Our target is a bacterial polymerase nucleotidyl transferase domain-containing protein: MDIEIYLKEAVRRIIEKFNPEKIILFGSYAYGQPTADSDMDLMVIMNTEEKPHKRAVPLRKALKGIGIPKDIIVKTPEEFDRFKNIVGTVIYPAAHKGKVLYERR

Our starting nanobody, numbered sequentially along the chain, is: EVQLVESGGGLVQPGGSLTLSCAASGFTVDQYIMAWYRQAPGKKRELVAAIGFFGATKYMDSVKGRFTISRDNAKNSVYLQMNSLRAEDTAVYYCARERVPGSGALSWGQGTLVTVSS

A model of the two together, with the target as the first chain:
Amino acid sequence: MDIEIYLKEAVRRIIEKFNPEKIILFGSYAYGQPTADSDMDLMVIMNTEEKPHKRAVPLRKALKGIGIPKDIIVKTPEEFDRFKNIVGTVIYPAAHKGKVLYERR
Amino acid sequence: EVQLVESGGGLVQPGGSLTLSCAASGFTVDQYIMAWYRQAPGKKRELVAAIGFFGATKYMDSVKGRFTISRDNAKNSVYLQMNSLRAEDTAVYYCARERVPGSGALSWGQGTLVTVSS
């Protein structure tokens, strides 16, 4: 399973194009039991003016051609900070159990 | 307030062993790639060993087979077991929380001195 190769390339492209604050691997690859059908679940923390349902579109376009199914969620730093300690949100497990692939100083 | 606190350094004879410990606070060690670096006087800081998110390890060539990096998630700590020590291993050893990809450490401990001398 070559997840690290896919992660490395995804992180490189996201940093170059979007200058994020943080990239977190969450879901089954981070703290579950991944299968061949599992998505590479990425939470990207970045400033954005886009409405929530449209935020991931340019990131998915930038990751085109990476040969693994991907699920991209974009949160602002303010949203991440607000919800990282609130159980029941998608942010909570990403913040506490996710694997931090990138964090800006 | 991220902190990395190294301990376990000291003076040891060639061929001896030491275990370095790194106690982490302000983050969870299994959420990051963790590493040990060292810096000898007048030299640049160099990567010694790294442990990935899922336990995969990497070592610089000169320490392979002699050093072992490990992680204890329950104690939020990272260790470096150093065996068959040589004079060339004399350095300040730093625990590091890695930034990915390859841009150096995100945070450092204060270091612990290892001196290998007869």

Every structure and outcome here comes from computational prediction, and none from measurement.

## Mutant 1: Q31->N and F53->L

In the binder's CDR1, Q31 hydrogen-bonds to the target backbone at A95 and G98, rests against target H96, and pairs backbones with target V100. In CDR2, F53 lies on target K99, V100 and L101. Here's the takeaway for Q31->N with F53->L: predicted binding deteriorates. No reliable pose emerges, but the shorter amide may fall short of its partners, or leucine may cover too little surface.

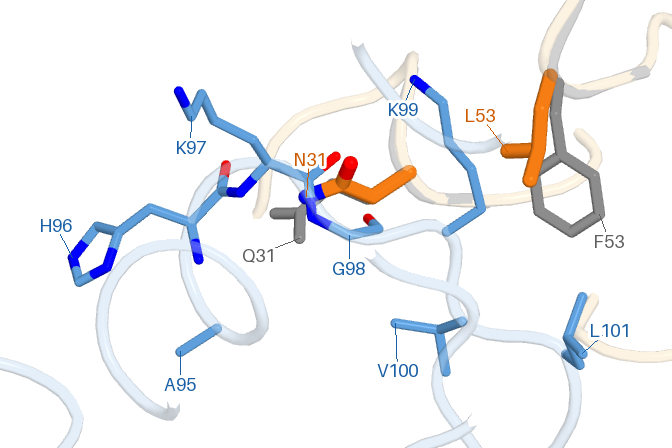
Q31->N and F53->L are overlaid on the earlier pose near target A95 to L101, with old side chains gray, new ones orange and target residues blue. Here and below, any dashes link polar atoms that lie close in one sampled model; the text counts only contacts that most of the models share.

## Mutant 2: D30->N and F53->D

Binder D30, in CDR1, makes a salt bridge and a backbone hydrogen bond with target K99, which binder F53 also touches. We are evaluating D30->N with F53->D, and the result is a looser predicted binder than the running best. Its placement is uncertain. Losing the charge pair could hurt, as could putting a carboxylate against a hydrophobic patch.

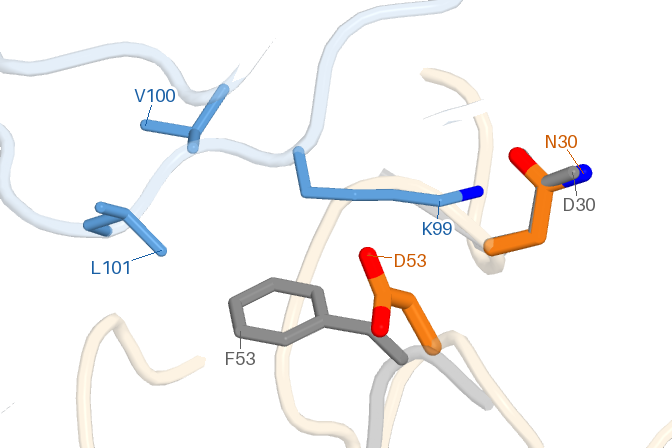
D30->N and F53->D are laid onto the earlier pose beside target K99, V100 and L101.

## Mutant 3: R99->D

Over in CDR3, R99 leans on target Y102 and sits near the like charge of target R105. R99->D weakens predicted binding, and leaves no trustworthy pose. You might expect an acid to suit that neighbor, but in this loop, reversing the charge is apparently not enough.

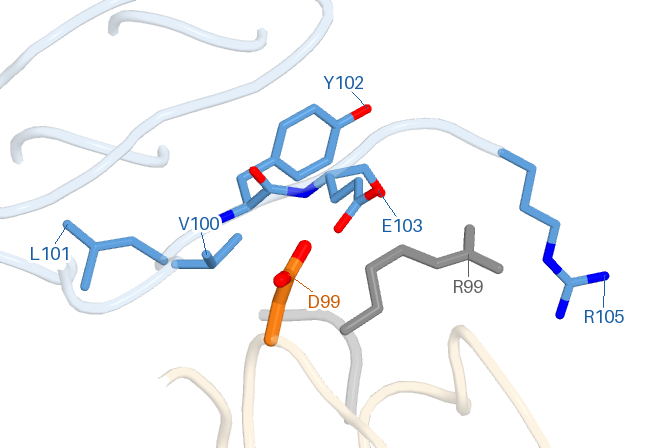
R99->D is set on the earlier pose near target Y102, E103 and R105.

## Mutant 4: Q31->N and V100->I

Binder Q31 holds the target backbone, while binder V100, in CDR3, only grazes target V11, I15, L101 and Y102. Together, Q31->N and V100->I compromise predicted affinity. We have no dependable contacts to read. Asparagine at 31 now appears in two losing mutants, which makes it a suspect, though neither isolates it.

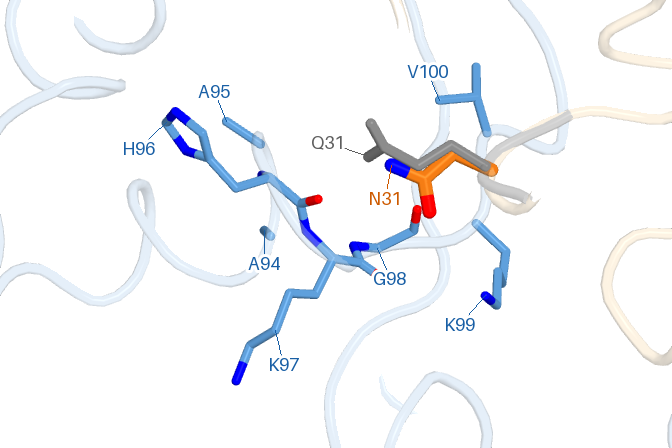
Q31->N is overlaid on the earlier pose along target A94 to V100.

## Mutant 5: Y32->K and R99->W

Y32, in CDR1, sits against target V100 and hydrogen-bonds to target E103, and binder R99 touches target Y102. For Y32->K with R99->W, predicted affinity is lower than the running best's, and the pose is unresolved. Lysine may be a poor substitute for a ring that both packs and hydrogen-bonds, and tryptophan may be too bulky.

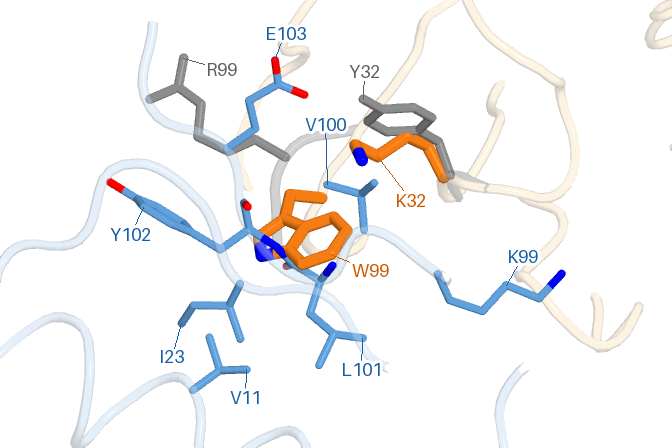
Y32->K and R99->W are placed on the earlier pose near target V100, Y102 and E103.

## Mutant 6: Y32->V and F53->Y

The binder's Y32 and F53 rings both press on target V100. The takeaway for Y32->V with F53->Y is that modelled binding deteriorates. Without a firm pose we can only infer why: valine cannot hydrogen-bond to target E103 through its side chain, and the added hydroxyl at 53 may be costly to bury.

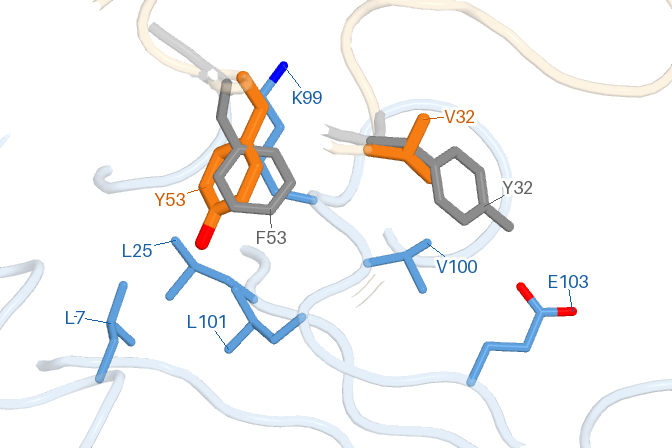
Y32->V and F53->Y are laid onto the earlier pose by target K99, V100, L101 and E103.

## Mutant 7: R97->F and R99->K

In CDR3, R97 forms a salt bridge with target E103, and R99 lies by target Y102 and R105. The pair under evaluation is R97->F with R99->K, and it is predicted to bind more loosely than the running best. No clear pose results. Phenylalanine gives up an attraction while lysine presumably keeps a repulsion.

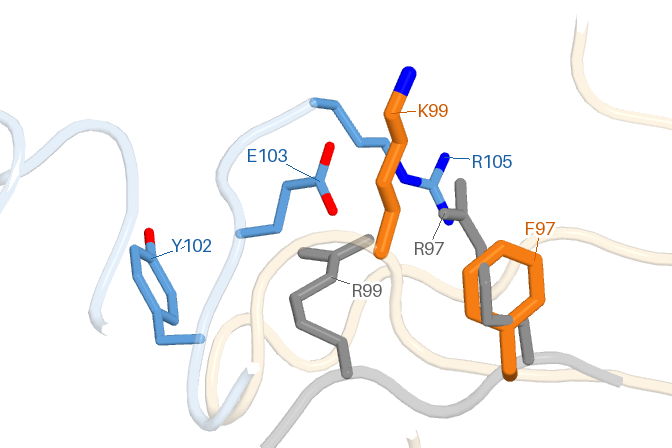
R97->F and R99->K are set on the earlier pose beside target Y102, E103 and R105.

## Mutant 8: R99->D and L106->R

Binder L106, late in CDR3, rests on target E103 and R105, and binder R99 is close to that same arginine. R99->D with L106->R weakens computed binding. The geometry is unreliable, but the pair may simply trade one like-charge encounter with target R105 for another.

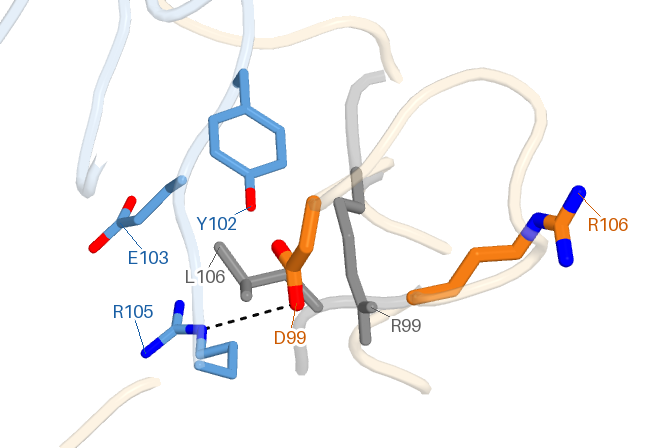
R99->D and L106->R appear with target Y102, E103 and R105.

## Mutant 9: Y32->S and R99->L

Recall that binder Y32 engages target V100 and E103, and binder R99 meets target Y102. The Y32->S and R99->L swaps compromise expected affinity, with no convincing pose. Serine keeps a hydroxyl but probably lacks tyrosine's reach, although the leucine could share the blame.

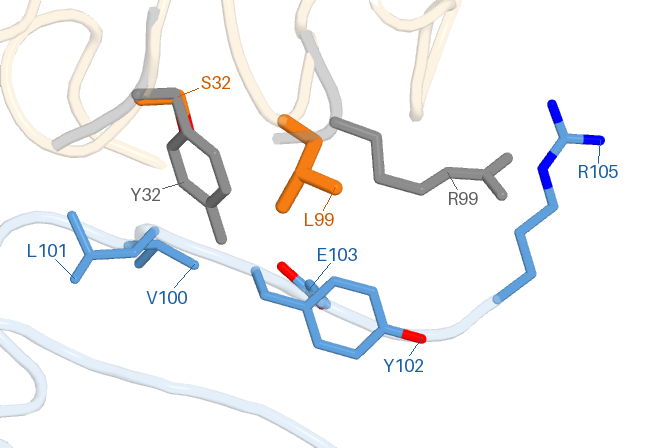
Y32->S and R99->L are overlaid on the earlier pose near target V100, Y102 and E103.

## Mutant 10: Y32->T and F53->I

Now Y32->T and F53->I replace both binder rings that touch target V100. Against the running best, this mutant's predicted affinity is lower. Its contacts cannot be assigned, but smaller, beta-branched side chains plausibly cover the target's strand less well.

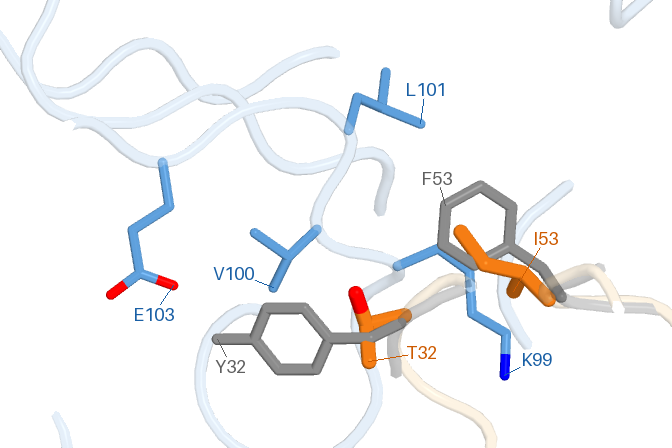
Y32->T and F53->I are placed on the earlier pose by target K99, V100, L101 and E103.

## Mutant 11: V100->W

Binder V100 only brushes the largely hydrophobic patch of target V11, I15, L101 and Y102. Here's the takeaway for V100->W: predicted binding deteriorates. There is no settled pose to explain it, though a broad, rigid indole may not fit the available space.

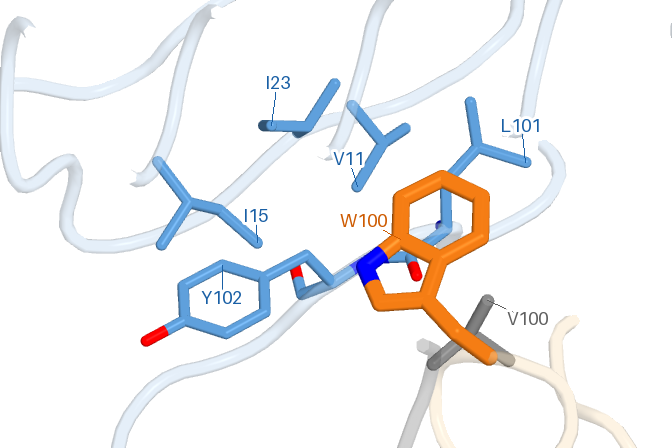
V100->W is laid onto the earlier pose among target V11, I15, L101 and Y102.

## Mutant 12: S103->P

Binder S103, in CDR3, has no consistent contact with the target. We evaluate S103->P alone, and it gives a tighter predicted binder, which becomes the running best.

Proline makes no lasting contact either. Elsewhere, binder P101 gains packing against target Y102, and binder L106 loses its contact with target E103. That exchange hardly explains the gain. Because proline restricts the backbone, it may favor a loop shape that suits the target.

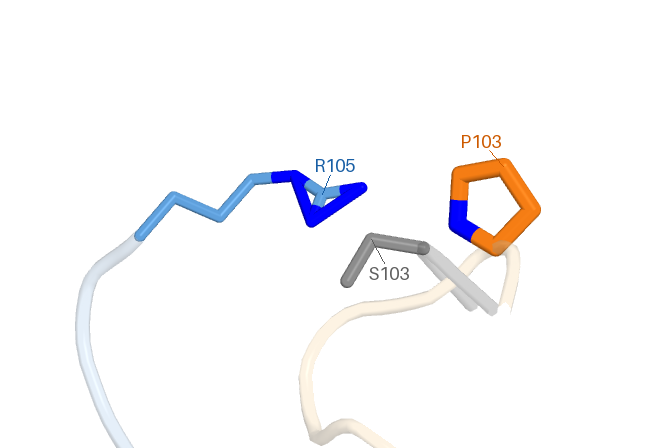
S103->P is shown near target R105, with the old binder laid onto the new pose.

## Mutant 13: V100->R

With P103 carried forward, binder V100 sits against target L101. V100->R weakens predicted binding, and no credible pose remains. A charged group is probably unwelcome where the side chain meets a leucine.

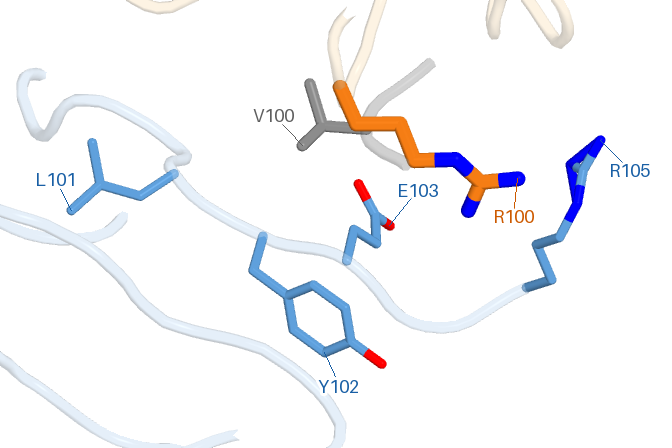
V100->R is set on the earlier pose near target L101, Y102, E103 and R105.

## Mutant 14: R99->D and P101->V

In the running best, binder R99 is still near the positive target R105, and binder P101 rests on target Y102. Together, R99->D and P101->V greatly boost predicted affinity, so we carry both forward.

Binder D99 now forms a salt bridge with target R105, hydrogen-bonds to the backbone of target E103, and packs against target L101 and Y102. Binder V101 touches target I15 and Y102. Around them, binder V100 pairs backbones with target L101, binder R97 regains its salt bridge to target E103, and the backbone of binder G104 bonds to target R105. Meanwhile, binder F54 leaves target I3, E4 and L7.

Remember that R99->D alone loses in the starting design. With proline added at 103 and removed at 101, the loop may be able to lie along the target's strand and put the aspartate to use. We cannot credit either new swap separately.

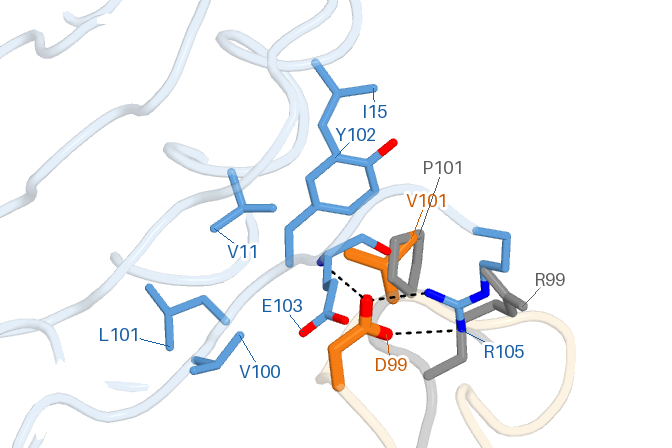
R99->D and P101->V are shown by target I15, L101, Y102, E103 and R105, with the old binder laid onto the new pose.

## Mutant 15: V100->M and G102->Q

Binder V100 meets target L101 through both packing and a backbone hydrogen bond, while binder G102 scarcely reaches target R105. For V100->M with G102->Q, predicted affinity is higher, and this becomes the running best.

Binder M100 keeps valine's contacts and extends to L7 and K8 on a target helix. Binder Q102 lies against target Y102 and R105 and hydrogen-bonds to the backbone of target E103. Binder V101 shifts from target I15 to V11. Target R105 gains a bond to the backbone of binder P103, but loses its salt bridge with binder D99 and its packing with binder L106. The two longer side chains probably fill unused space well enough to outweigh those losses.

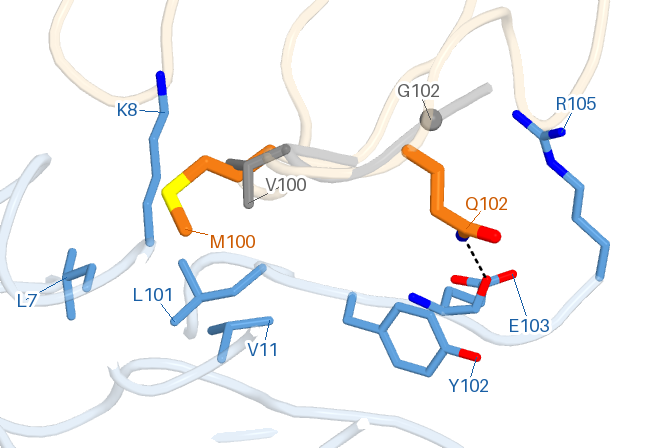
V100->M and G102->Q appear with target L7, K8, L101, Y102, E103 and R105.

## Mutant 16: M100->L

Binder M100 spans target L7, K8 and L101. The takeaway for M100->L is that predicted binding holds steady, and the running best keeps methionine. Leucine touches target E4 in place of L7, while retaining target K8, L101 and the backbone pairing. Either medium-sized hydrophobic side chain seems to serve.

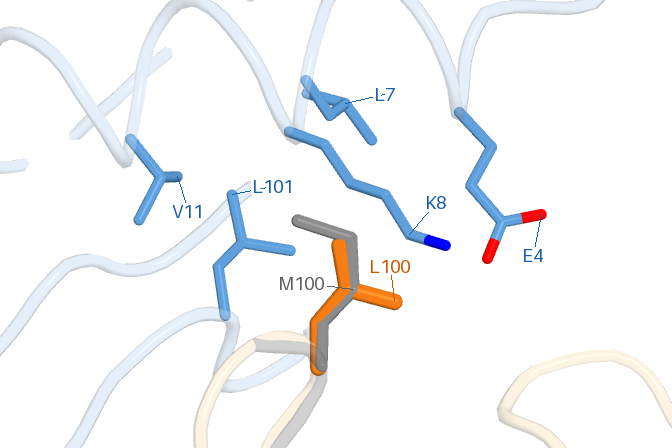
M100->L is shown among target E4, L7, K8, V11 and L101.

## Mutant 17: Q31->Y and G104->Q

Binder Q31 still bonds to the target backbone at A95 and G98, and binder G104 uses its own backbone to hold target R105. Here we evaluate Q31->Y with G104->Q, and get a far looser predicted binder than the running best.

Binder Y31 gives up both side-chain bonds for one to the backbone of target H96, and lies against target H96 and K97. Binder Q104 keeps the backbone bond. However, binder Q102 and P103 lose their hydrogen bonds to target E103 and R105, respectively, even as binder D99 and L106 regain contact with R105. Both loops may be disturbed, and we cannot divide the blame.

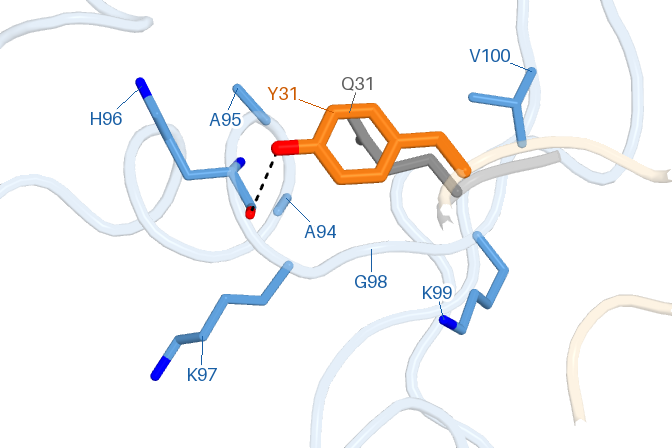
Q31->Y appears beside target A95, H96, K97 and G98.

## Mutant 18: D99->P and P103->L

Binder D99 touches target L101 and Y102 and bonds to the backbone of target E103, while the backbone of binder P103 bonds to target R105. D99->P with P103->L weakens modelled binding.

Binder P99 rests on target V100 and Y102 without aspartate's hydrogen bond, and L103 keeps its backbone bond. Binder M100 adds a backbone bond to target V100, but binder Y32, F53 and V101 each lose a packing contact. The likely costs are a missing polar anchor and a differently constrained loop.

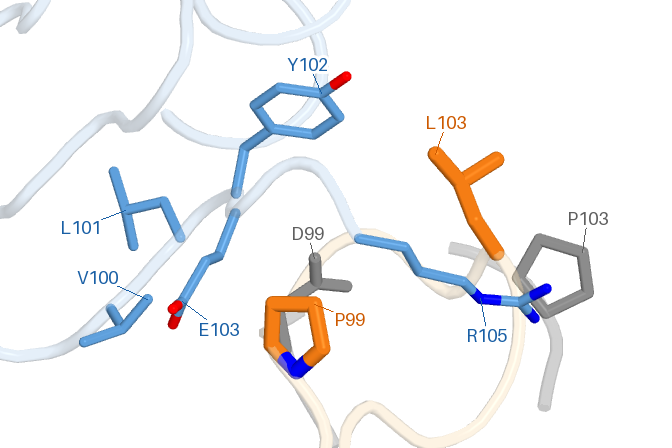
D99->P and P103->L are shown with target V100 to E103 and R105.

## Mutant 19: Q31->F

Binder Q31, with its bonds to target A95 and G98, now changes on its own. The Q31->F swap compromises predicted affinity.

The ring lies against target H96 and K97, and the backbone pairing with target V100 survives. Binder Q102 gains a bond to target R105, while binder Y32 and F54 lose some packing. Phenylalanine cannot replace the amide's hydrogen bonds, which probably explains the loss and fits the other mutants at this position.

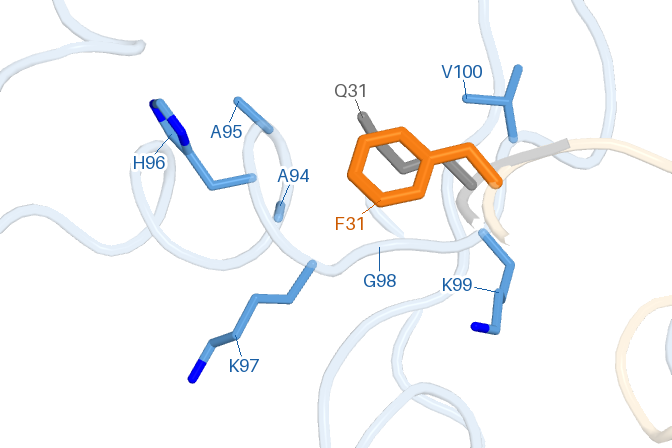
Q31->F appears along target A94 to V100.

## What this target wants

The best design overall is mutant 15, which carries R99->D, V100->M, P101->V, G102->Q and S103->P and is predicted to bind far better than the start.

Its sequence is: EVQLVESGGGLVQPGGSLTLSCAASGFTVDQYIMAWYRQAPGKKRELVAAIGFFGATKYMDSVKGRFTISRDNAKNSVYLQMNSLRAEDTAVYYCAREDMVQPGALSWGQGTLVTVSS

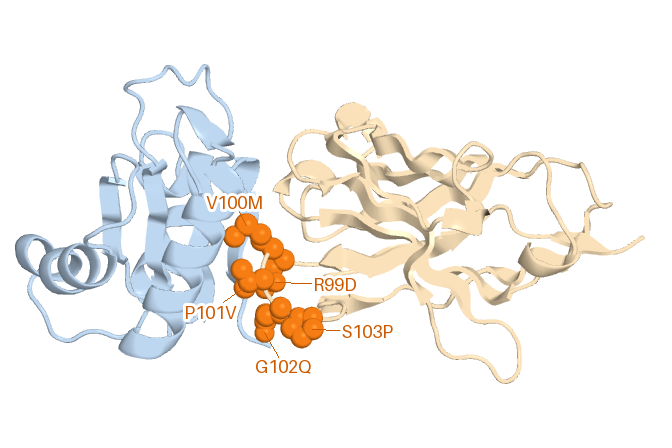
The whole final complex has the target in pale blue, the binder in pale orange, and the side chains that differ from the start as orange spheres.

The predictions favor a binder that follows the target's strand from K99 to E103 and continues to R105. In CDR1, they favor glutamine at 31, whose amide reaches the target backbone. The best design also keeps an acid at 30 for target K99, aromatic rings at 32 and 53 over the strand, and arginine at 97 for target E103, although those four positions change only in paired swaps.

In CDR3, the predictions favor a combination: aspartate at 99 and glutamine at 102 to bond with the target backbone, methionine or leucine at 100 to reach the helix, valine at 101 for hydrophobic packing, and proline at 103, probably for shape.

They disfavor rings at binder position 31, and perhaps a shorter amide there, along with tryptophan or arginine at binder position 100. They also warn against relying on charge matching alone, since aspartate at 99 appears in a better design only when the loop around it changes too.